Researcher: The target is a DUF2849 domain-containing protein from Alphaproteobacteria.

Target sequence: MKAITGNRLTDGVVVYLAPDGTWTERLEKARLFEKEEAEAALEAARRRVTEIASVYLIEAEPGGKAAGREALRETIRNAGPTVRPDLGKQAAGPR

Starting minibinder: SMAMDRVARRLEAALDRALDEAANSPNASEDLLTEYMDATIKGFLPEVQRVNARSPHPRRQWADFMQRMFRKIDVIFEEFEARMAQ

This is the structural model for those sequences.
């Protein structure tokens, strides 16, 4: 299945589109799309957002985990600096 | 950035060792490879983050690091698949 992800413009934090149309920092809360729906959903999301950059699809499994190689990419991507590197996921350390 | 290049080379070497360990395991699989590589990456991340934070352009340096690691990950999976095919 697919999830929609991007970077919040205010702080650079990795976010995921939630079922209620808001953006969550937690992949396990992301809305999942079947392959057949995913491209249309991505295009709709890109048209609506003014505060999220680099909106694109990733592979995700039920339970909100990235799968295979994508899990490794998400591990690295989520560890990157935000606009305020003393805040956010980076400052919180591993959990 | 010479510091980021050095830590990236060390991480790449550790990922090569993770490939060897996963591929030589009696239960070798892409899931096992992923597990070993994830543990390896997570072990390096505090040092990589510290080195990156000292850059005058930490977001740009991180983007370059990500692309380097994404290429390395792809190479490792291709090598793993080739070894499993033999």
């Amino acid at each position: 299945m697919k999830a929609i992800t991007g970077n919040r413009l205010t702080d650079g934090v990795v976010v995921y589109l939630a079922p209620d149309g808001t953006w969550t920092e937690r992949l396990e809360k992301a809305r999942l799309f079947e392959k057949e729906e995913a491209e249309a959903a991505l295009e709709a999301a890109r048209r609506r957002v003014t505060e999220i950059a680099s909106v694109y699809l990733i592979e995700a499994e039920p339970g909100g985990k990235a799968a295979g190689r994508e899990a490794l990419r998400e591990t690295i991507r989520n560890a990157g600096p935000t606009v305020r590197p003393d805040l956010g996921k980076q400052a919180a350390g591993p959990r | 950035s010479m510091a980021m290049d050095r830590v990236a080379r060390r991480l790449e070497a550790a990922l090569d060792r993770a490939l060897d360990e996963a591929a030589n395991s009696p239960n070798a699989s892409e899931d096992l490879l992923t597990e070993y590589m994830d543990a390896t990456i997570k072990g390096f991340l505090p040092e990589v983050q510290r080195v990156n934070a000292r850059s005058p352009h930490p977001r740009r340096q991180w983007a370059d690091f990500m692309q380097r690691m994404f290429r390395k990950i792809d190479v490792i999976f291709e090598e793993f698949e080739a070894r499993m095919a033999q």

Modeller: All structures and effects on binding described here come from computation, not experiment.

Researcher: What does Asp38 to Gln do, in the binder's second helix?

Modeller: It is predicted to be neutral, so the starting design remains the template. Both side chains touch target Leu72 and hydrogen-bond to Thr75, which suggests that these contacts need no negative charge.

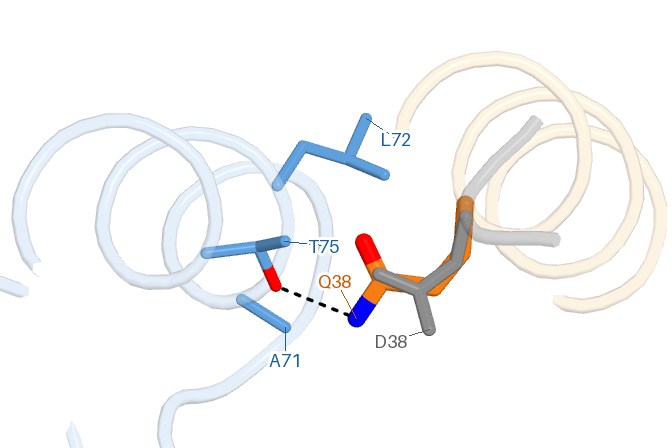
Asp38 to Gln, with the old side chain gray, the new one orange, and target Ala71, Leu72 and Thr75 blue. Each close-up shows one of several predicted models, with close polar atoms joined by dashes; the description keeps to bonds found in a majority of the models.

Researcher: And Phe77 to Asp, in the third helix?

Modeller: Predicted affinity increases greatly, and this becomes the template. The ring lies against target Arg69 and Leu72, whereas aspartate forms a salt bridge with Arg73. An acid probably suits this arginine-rich patch, even though binder Asp74 loses its bridge to target Arg69.

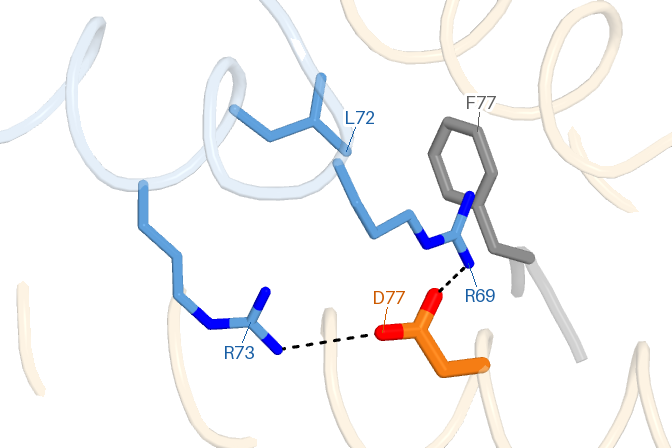
Phe77 to Asp beside target Arg69, Leu72 and Arg73.

Researcher: What about Asp38 to Gln with Asp74 to Pro?

Modeller: That variant is a far poorer predicted binder and is dropped. Proline cannot keep Asp74's salt bridge to target Arg73, but no reliable bound arrangement emerges, so contacts cannot establish the cause.

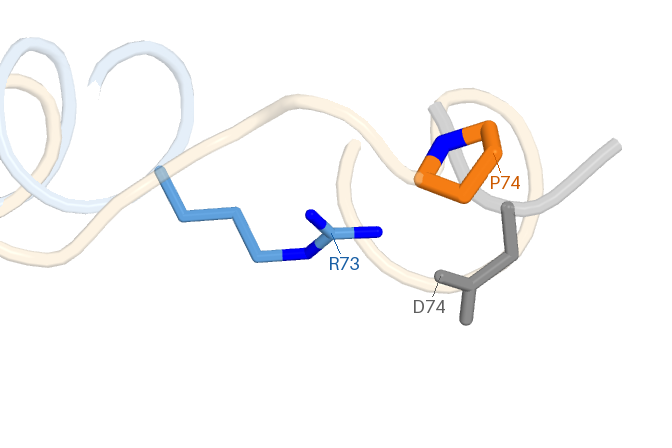
Asp74 to Pro near target Arg73, with the variant superimposed on the template's pose.

Researcher: Trp62 to Phe, Met69 to Leu and Asp77 to Gln, all in helix 3?

Modeller: Together they are predicted to weaken binding greatly, so the template stays. Leu69 still touches target Ile76, but Phe62 lacks tryptophan's hydrogen bond to that residue's backbone, and uncharged Gln77 loses the bridge to target Arg73. Either loss could contribute.

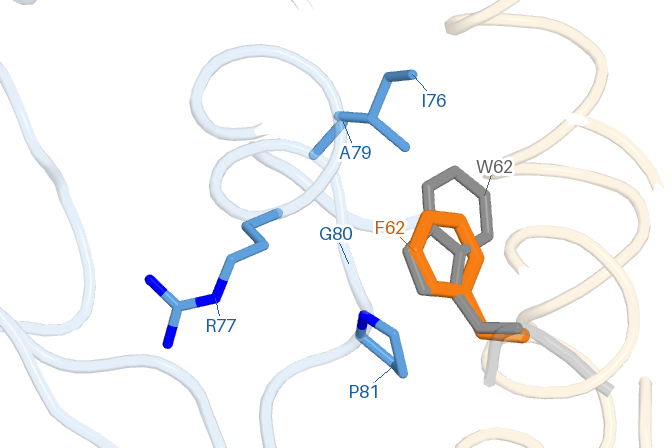
Trp62 to Phe among target Ile76, Arg77, Ala79, Gly80 and Pro81.

Researcher: How does Asp38 to Gln fare with Met66 to Glu?

Modeller: This is a better predicted binder, and both mutations carry forward. Gln38 keeps the contact with target Leu72 and adds hydrogen bonds to Thr75 and the Ala66 backbone. In helix 3, Met66 rests against target Arg77, while glutamate only grazes it and Ile76. The new bonds may help, but Gln38 alone is neutral in the starting design, so neither mutation can take sole credit.

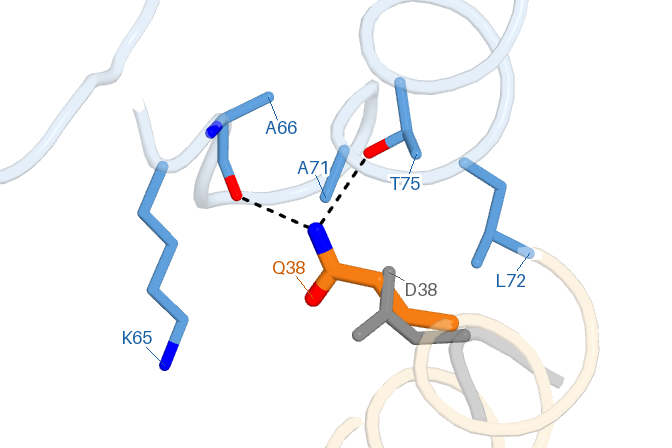
Asp38 to Gln near target Lys65, Ala66, Ala71, Leu72 and Thr75.

Researcher: Pro58 to Glu, early in helix 3?

Modeller: Predicted affinity decreases, and proline stays. It touches target Arg95, whereas glutamate finds no steady partner despite its complementary charge. Binder Phe65 also loses contact with target Ile76, which may contribute.

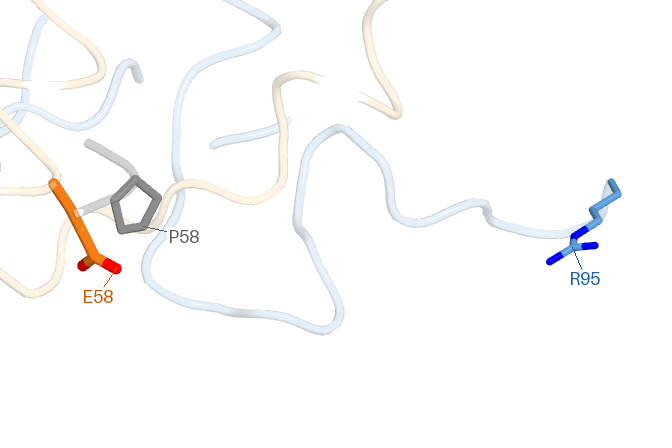
Pro58 to Glu beside target Arg95.

Researcher: What happens with Arg50 to Val, Arg59 to Tyr and Trp62 to Phe?

Modeller: The combination is predicted to be strongly deleterious and is discarded. Val50, in helix 2, gains contact with target Pro94, and Phe62 keeps tryptophan's neighbours. Tyr59 trades arginine's hydrogen bond to the target's Asp11 backbone for contacts along Pro81, Thr82 and Val83. Binder Phe65 again leaves target Ile76. The losses may outweigh the gains, but no single mutation is isolated.

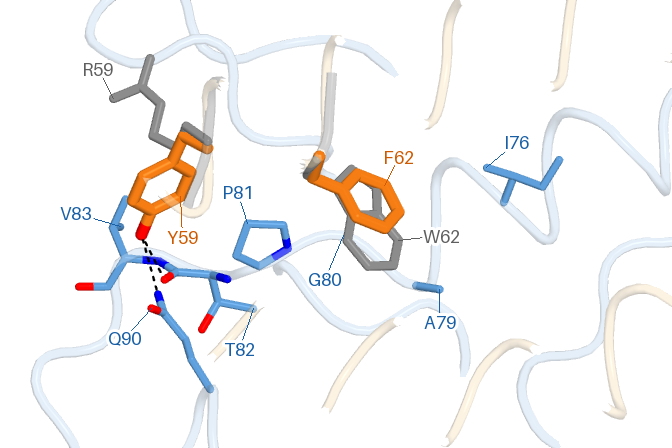
Arg59 to Tyr and Trp62 to Phe near target Ile76, Ala79 through Val83, and Gln90.

Researcher: Ala8 to Ser in helix 1, with Asp77 to Phe and Glu81 to Lys?

Modeller: Predicted affinity decreases sharply, leaving the template unchanged. Binder positions 8 and 81 have no steady target contact before or after. Phe77 returns to target Arg69 and Leu72, replacing an aspartate that now only brushes Arg73. Removing two acids and adding a lysine plausibly suits this positive surface poorly.

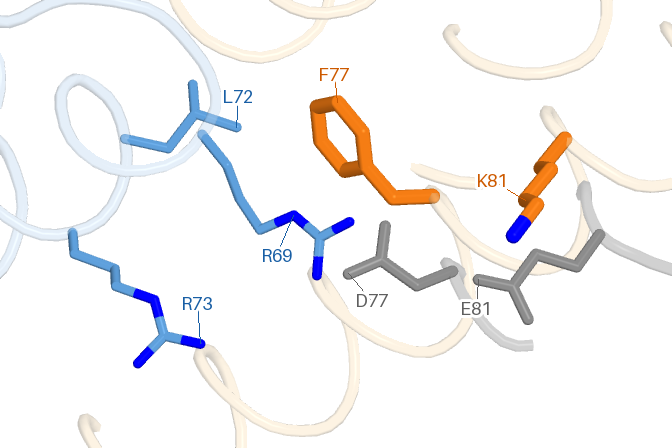
Asp77 to Phe and Glu81 to Lys with target Arg69, Leu72 and Arg73.

Researcher: What of Gln49 to Tyr, in helix 2?

Modeller: It is predicted to weaken binding, so glutamine remains. The amide hydrogen-bonds to the backbone of target Ala79, while tyrosine simply leans on Ala79 and Gln90. Bulk seems a poor substitute for that bond, and binder Phe65 loses target Ile76 too.

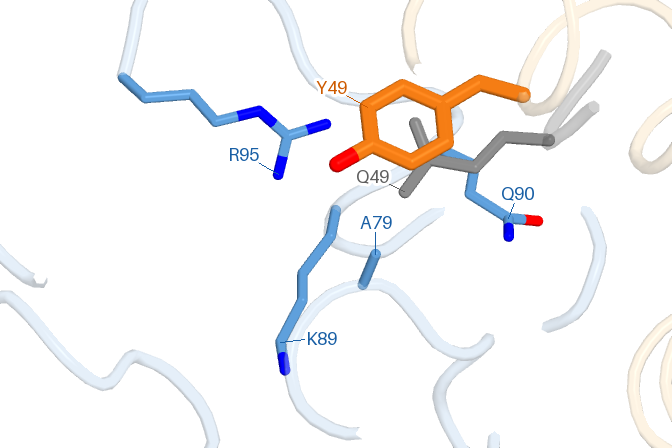
Gln49 to Tyr near target Ala79, Lys89, Gln90 and Arg95.

Researcher: And Gln38 to Trp?

Modeller: The result is a poorer predicted binder, which is not kept. Tryptophan still touches target Leu72 but gives up the hydrogen bonds to Ala66 and Thr75, and binder Lys42 parts from target Thr75. A slim, flexible amide appears to fit this polar edge better.

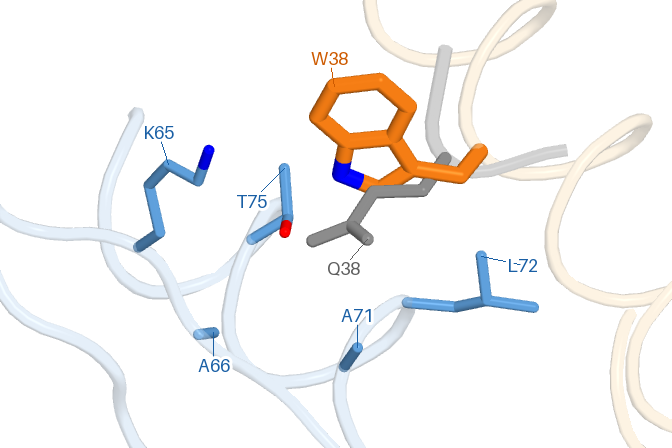
Gln38 to Trp beside target Lys65, Ala66, Ala71, Leu72 and Thr75.

Researcher: Tyr36 to Lys together with Asp77 to Phe?

Modeller: They are predicted to weaken binding substantially, and neither is retained. Position 36, in helix 2, has no steady target partner either way. Phe77 again meets target Arg69 and Leu72, while binder Ile73 loses target Arg73. This fits a preference for aspartate at 77, though Lys36 may share the blame.

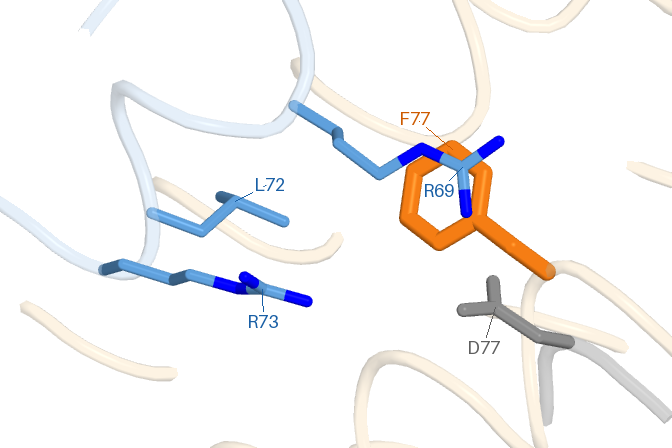
Asp77 to Phe among target Arg69, Leu72 and Arg73.

Researcher: How about Thr34 to Ser and Pro58 to Ala?

Modeller: Predicted affinity is about the same, and the template stands. Ser34, in helix 2, has a fainter contact with target Leu72 than threonine does. Ala58 skims target Pro81 in place of proline's contact with Arg95. Neither original contact seems essential.

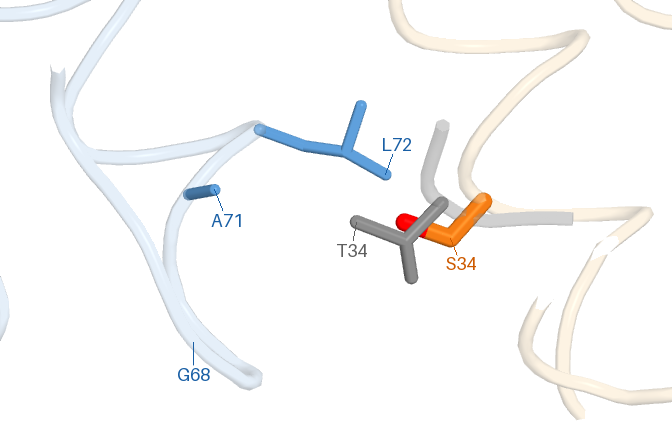
Thr34 to Ser near target Gly68, Ala71 and Leu72.

Researcher: Arg50 to Tyr?

Modeller: That mutation is predicted to be deleterious and is left out. Arginine has no lasting target contact, while tyrosine reaches target Pro94, and binder Gln49 and Asn52 gain hydrogen bonds to target Thr82. However, binder Phe65 separates from target Ile76, so the loop contacts may come at the expense of central packing.

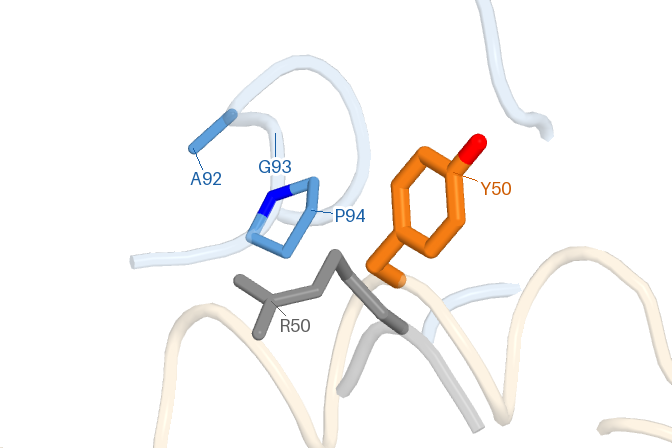
Arg50 to Tyr beside target Ala92, Gly93 and Pro94.

Researcher: What does Ile41 to Arg do, in helix 2?

Modeller: It gives a much poorer predicted binder, so isoleucine stays. Ile41 nestles against target Leu72 and Ile76. The variant cannot be placed reliably on the target, but a long, charged side chain is probably costly to bury in this hydrophobic patch.

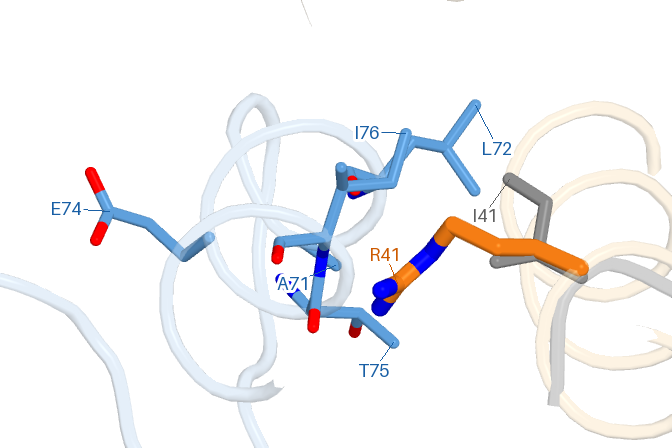
Ile41 to Arg, overlaid on the template's pose, with target Ala71, Leu72, Glu74, Thr75 and Ile76.

Researcher: Ile73 to Thr with Asp74 to Ser, in helix 3?

Modeller: The pair is predicted to be neutral and is not adopted. Thr73 keeps isoleucine's contact with target Leu72 but not Arg73, and Ser74 loses the salt bridge to that arginine. These links appear dispensable, perhaps because binder Asp77 remains nearby.

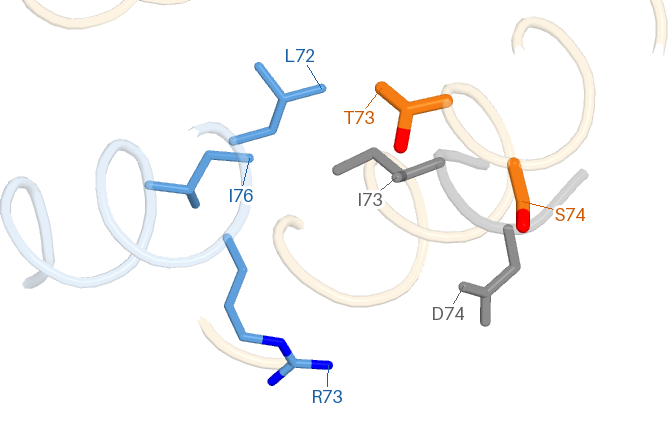
Ile73 to Thr and Asp74 to Ser near target Leu72, Arg73 and Ile76.

Researcher: And Ile41 to Met?

Modeller: Predicted affinity is essentially unchanged, so the template keeps isoleucine. Methionine covers the same target residues, Leu72 and Ile76, suggesting that hydrophobic character matters more here than exact shape.

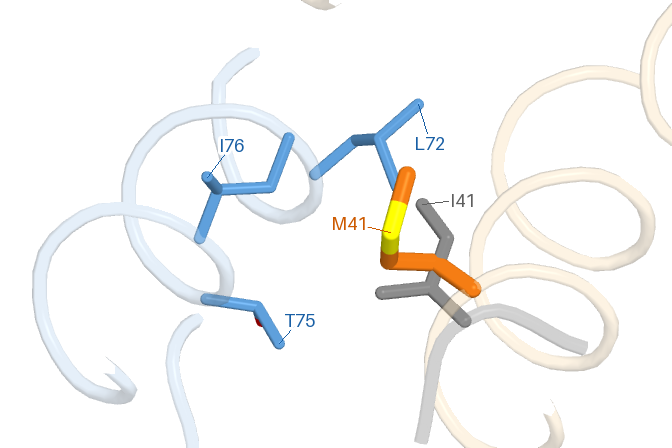
Ile41 to Met beside target Leu72, Thr75 and Ile76.

Researcher: What about Val51 to Ile, Phe70 to Leu and Asp74 to Pro?

Modeller: Together they are predicted to strengthen binding, and the variant becomes the template. Position 51, in helix 2, stays without a steady target contact. Leu70 retains phenylalanine's contact with target Arg73 but not Ile76, which binder Glu66 now rests against. Pro74 gives up the bridge to target Arg73. These contacts do not readily explain the gain, but proline at 74 is evidently tolerated in this setting.

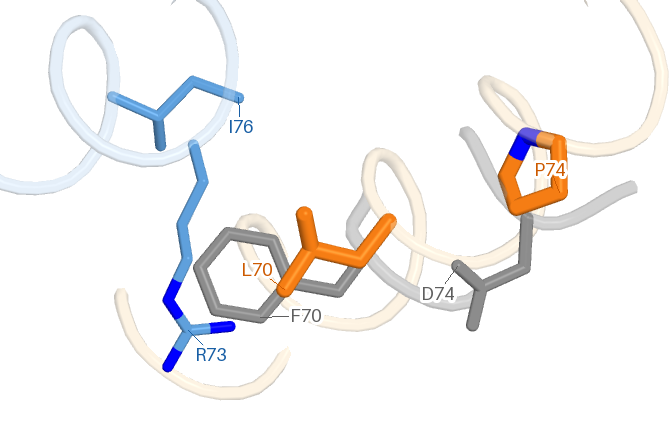
Phe70 to Leu and Asp74 to Pro near target Arg73 and Ile76.

Researcher: Which design is best overall?

Modeller: That variant, a far better predicted binder than the start. It carries Asp38 to Gln, Val51 to Ile, Met66 to Glu, Phe70 to Leu, Asp74 to Pro and Phe77 to Asp.

Its sequence: SMAMDRVARRLEAALDRALDEAANSPNASEDLLTEYMQATIKGFLPEVQRINARSPHPRRQWADFEQRMLRKIPVIDEEFEARMAQ

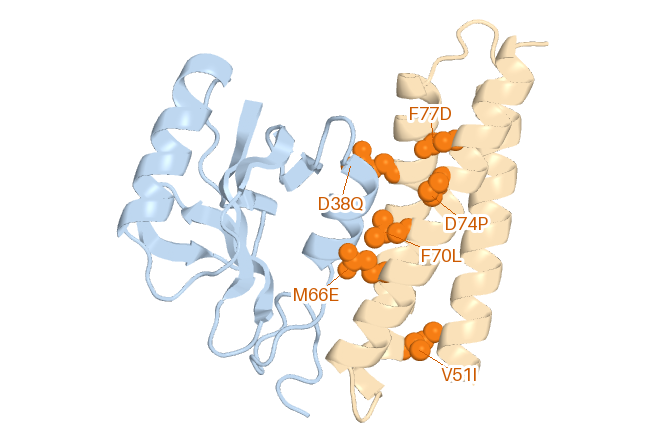
The final complex, with the target pale blue, the binder pale orange and side chains that differ from the start as orange spheres.

Researcher: What does this target want from a binder?

Modeller: The predictions favor hydrophobic cover for target Leu72 and Ile76, supplied by binder Met37, Ile41, Trp62, Phe65 and Met69, with methionine also acceptable at 41. Trp62 additionally hydrogen-bonds to the target backbone, though its own contribution is never isolated. Around that core, they favor hydrogen-bonding glutamines over aromatics at binder positions 38 and 49 and, most clearly, aspartate at 77 near the target's arginines.

They disfavor arginine at binder position 41, phenylalanine at 77, glutamate at 58 and tyrosine at 50. Extra contacts with the target's loops are best avoided when binder Phe65 loses its hold on target Ile76 in exchange.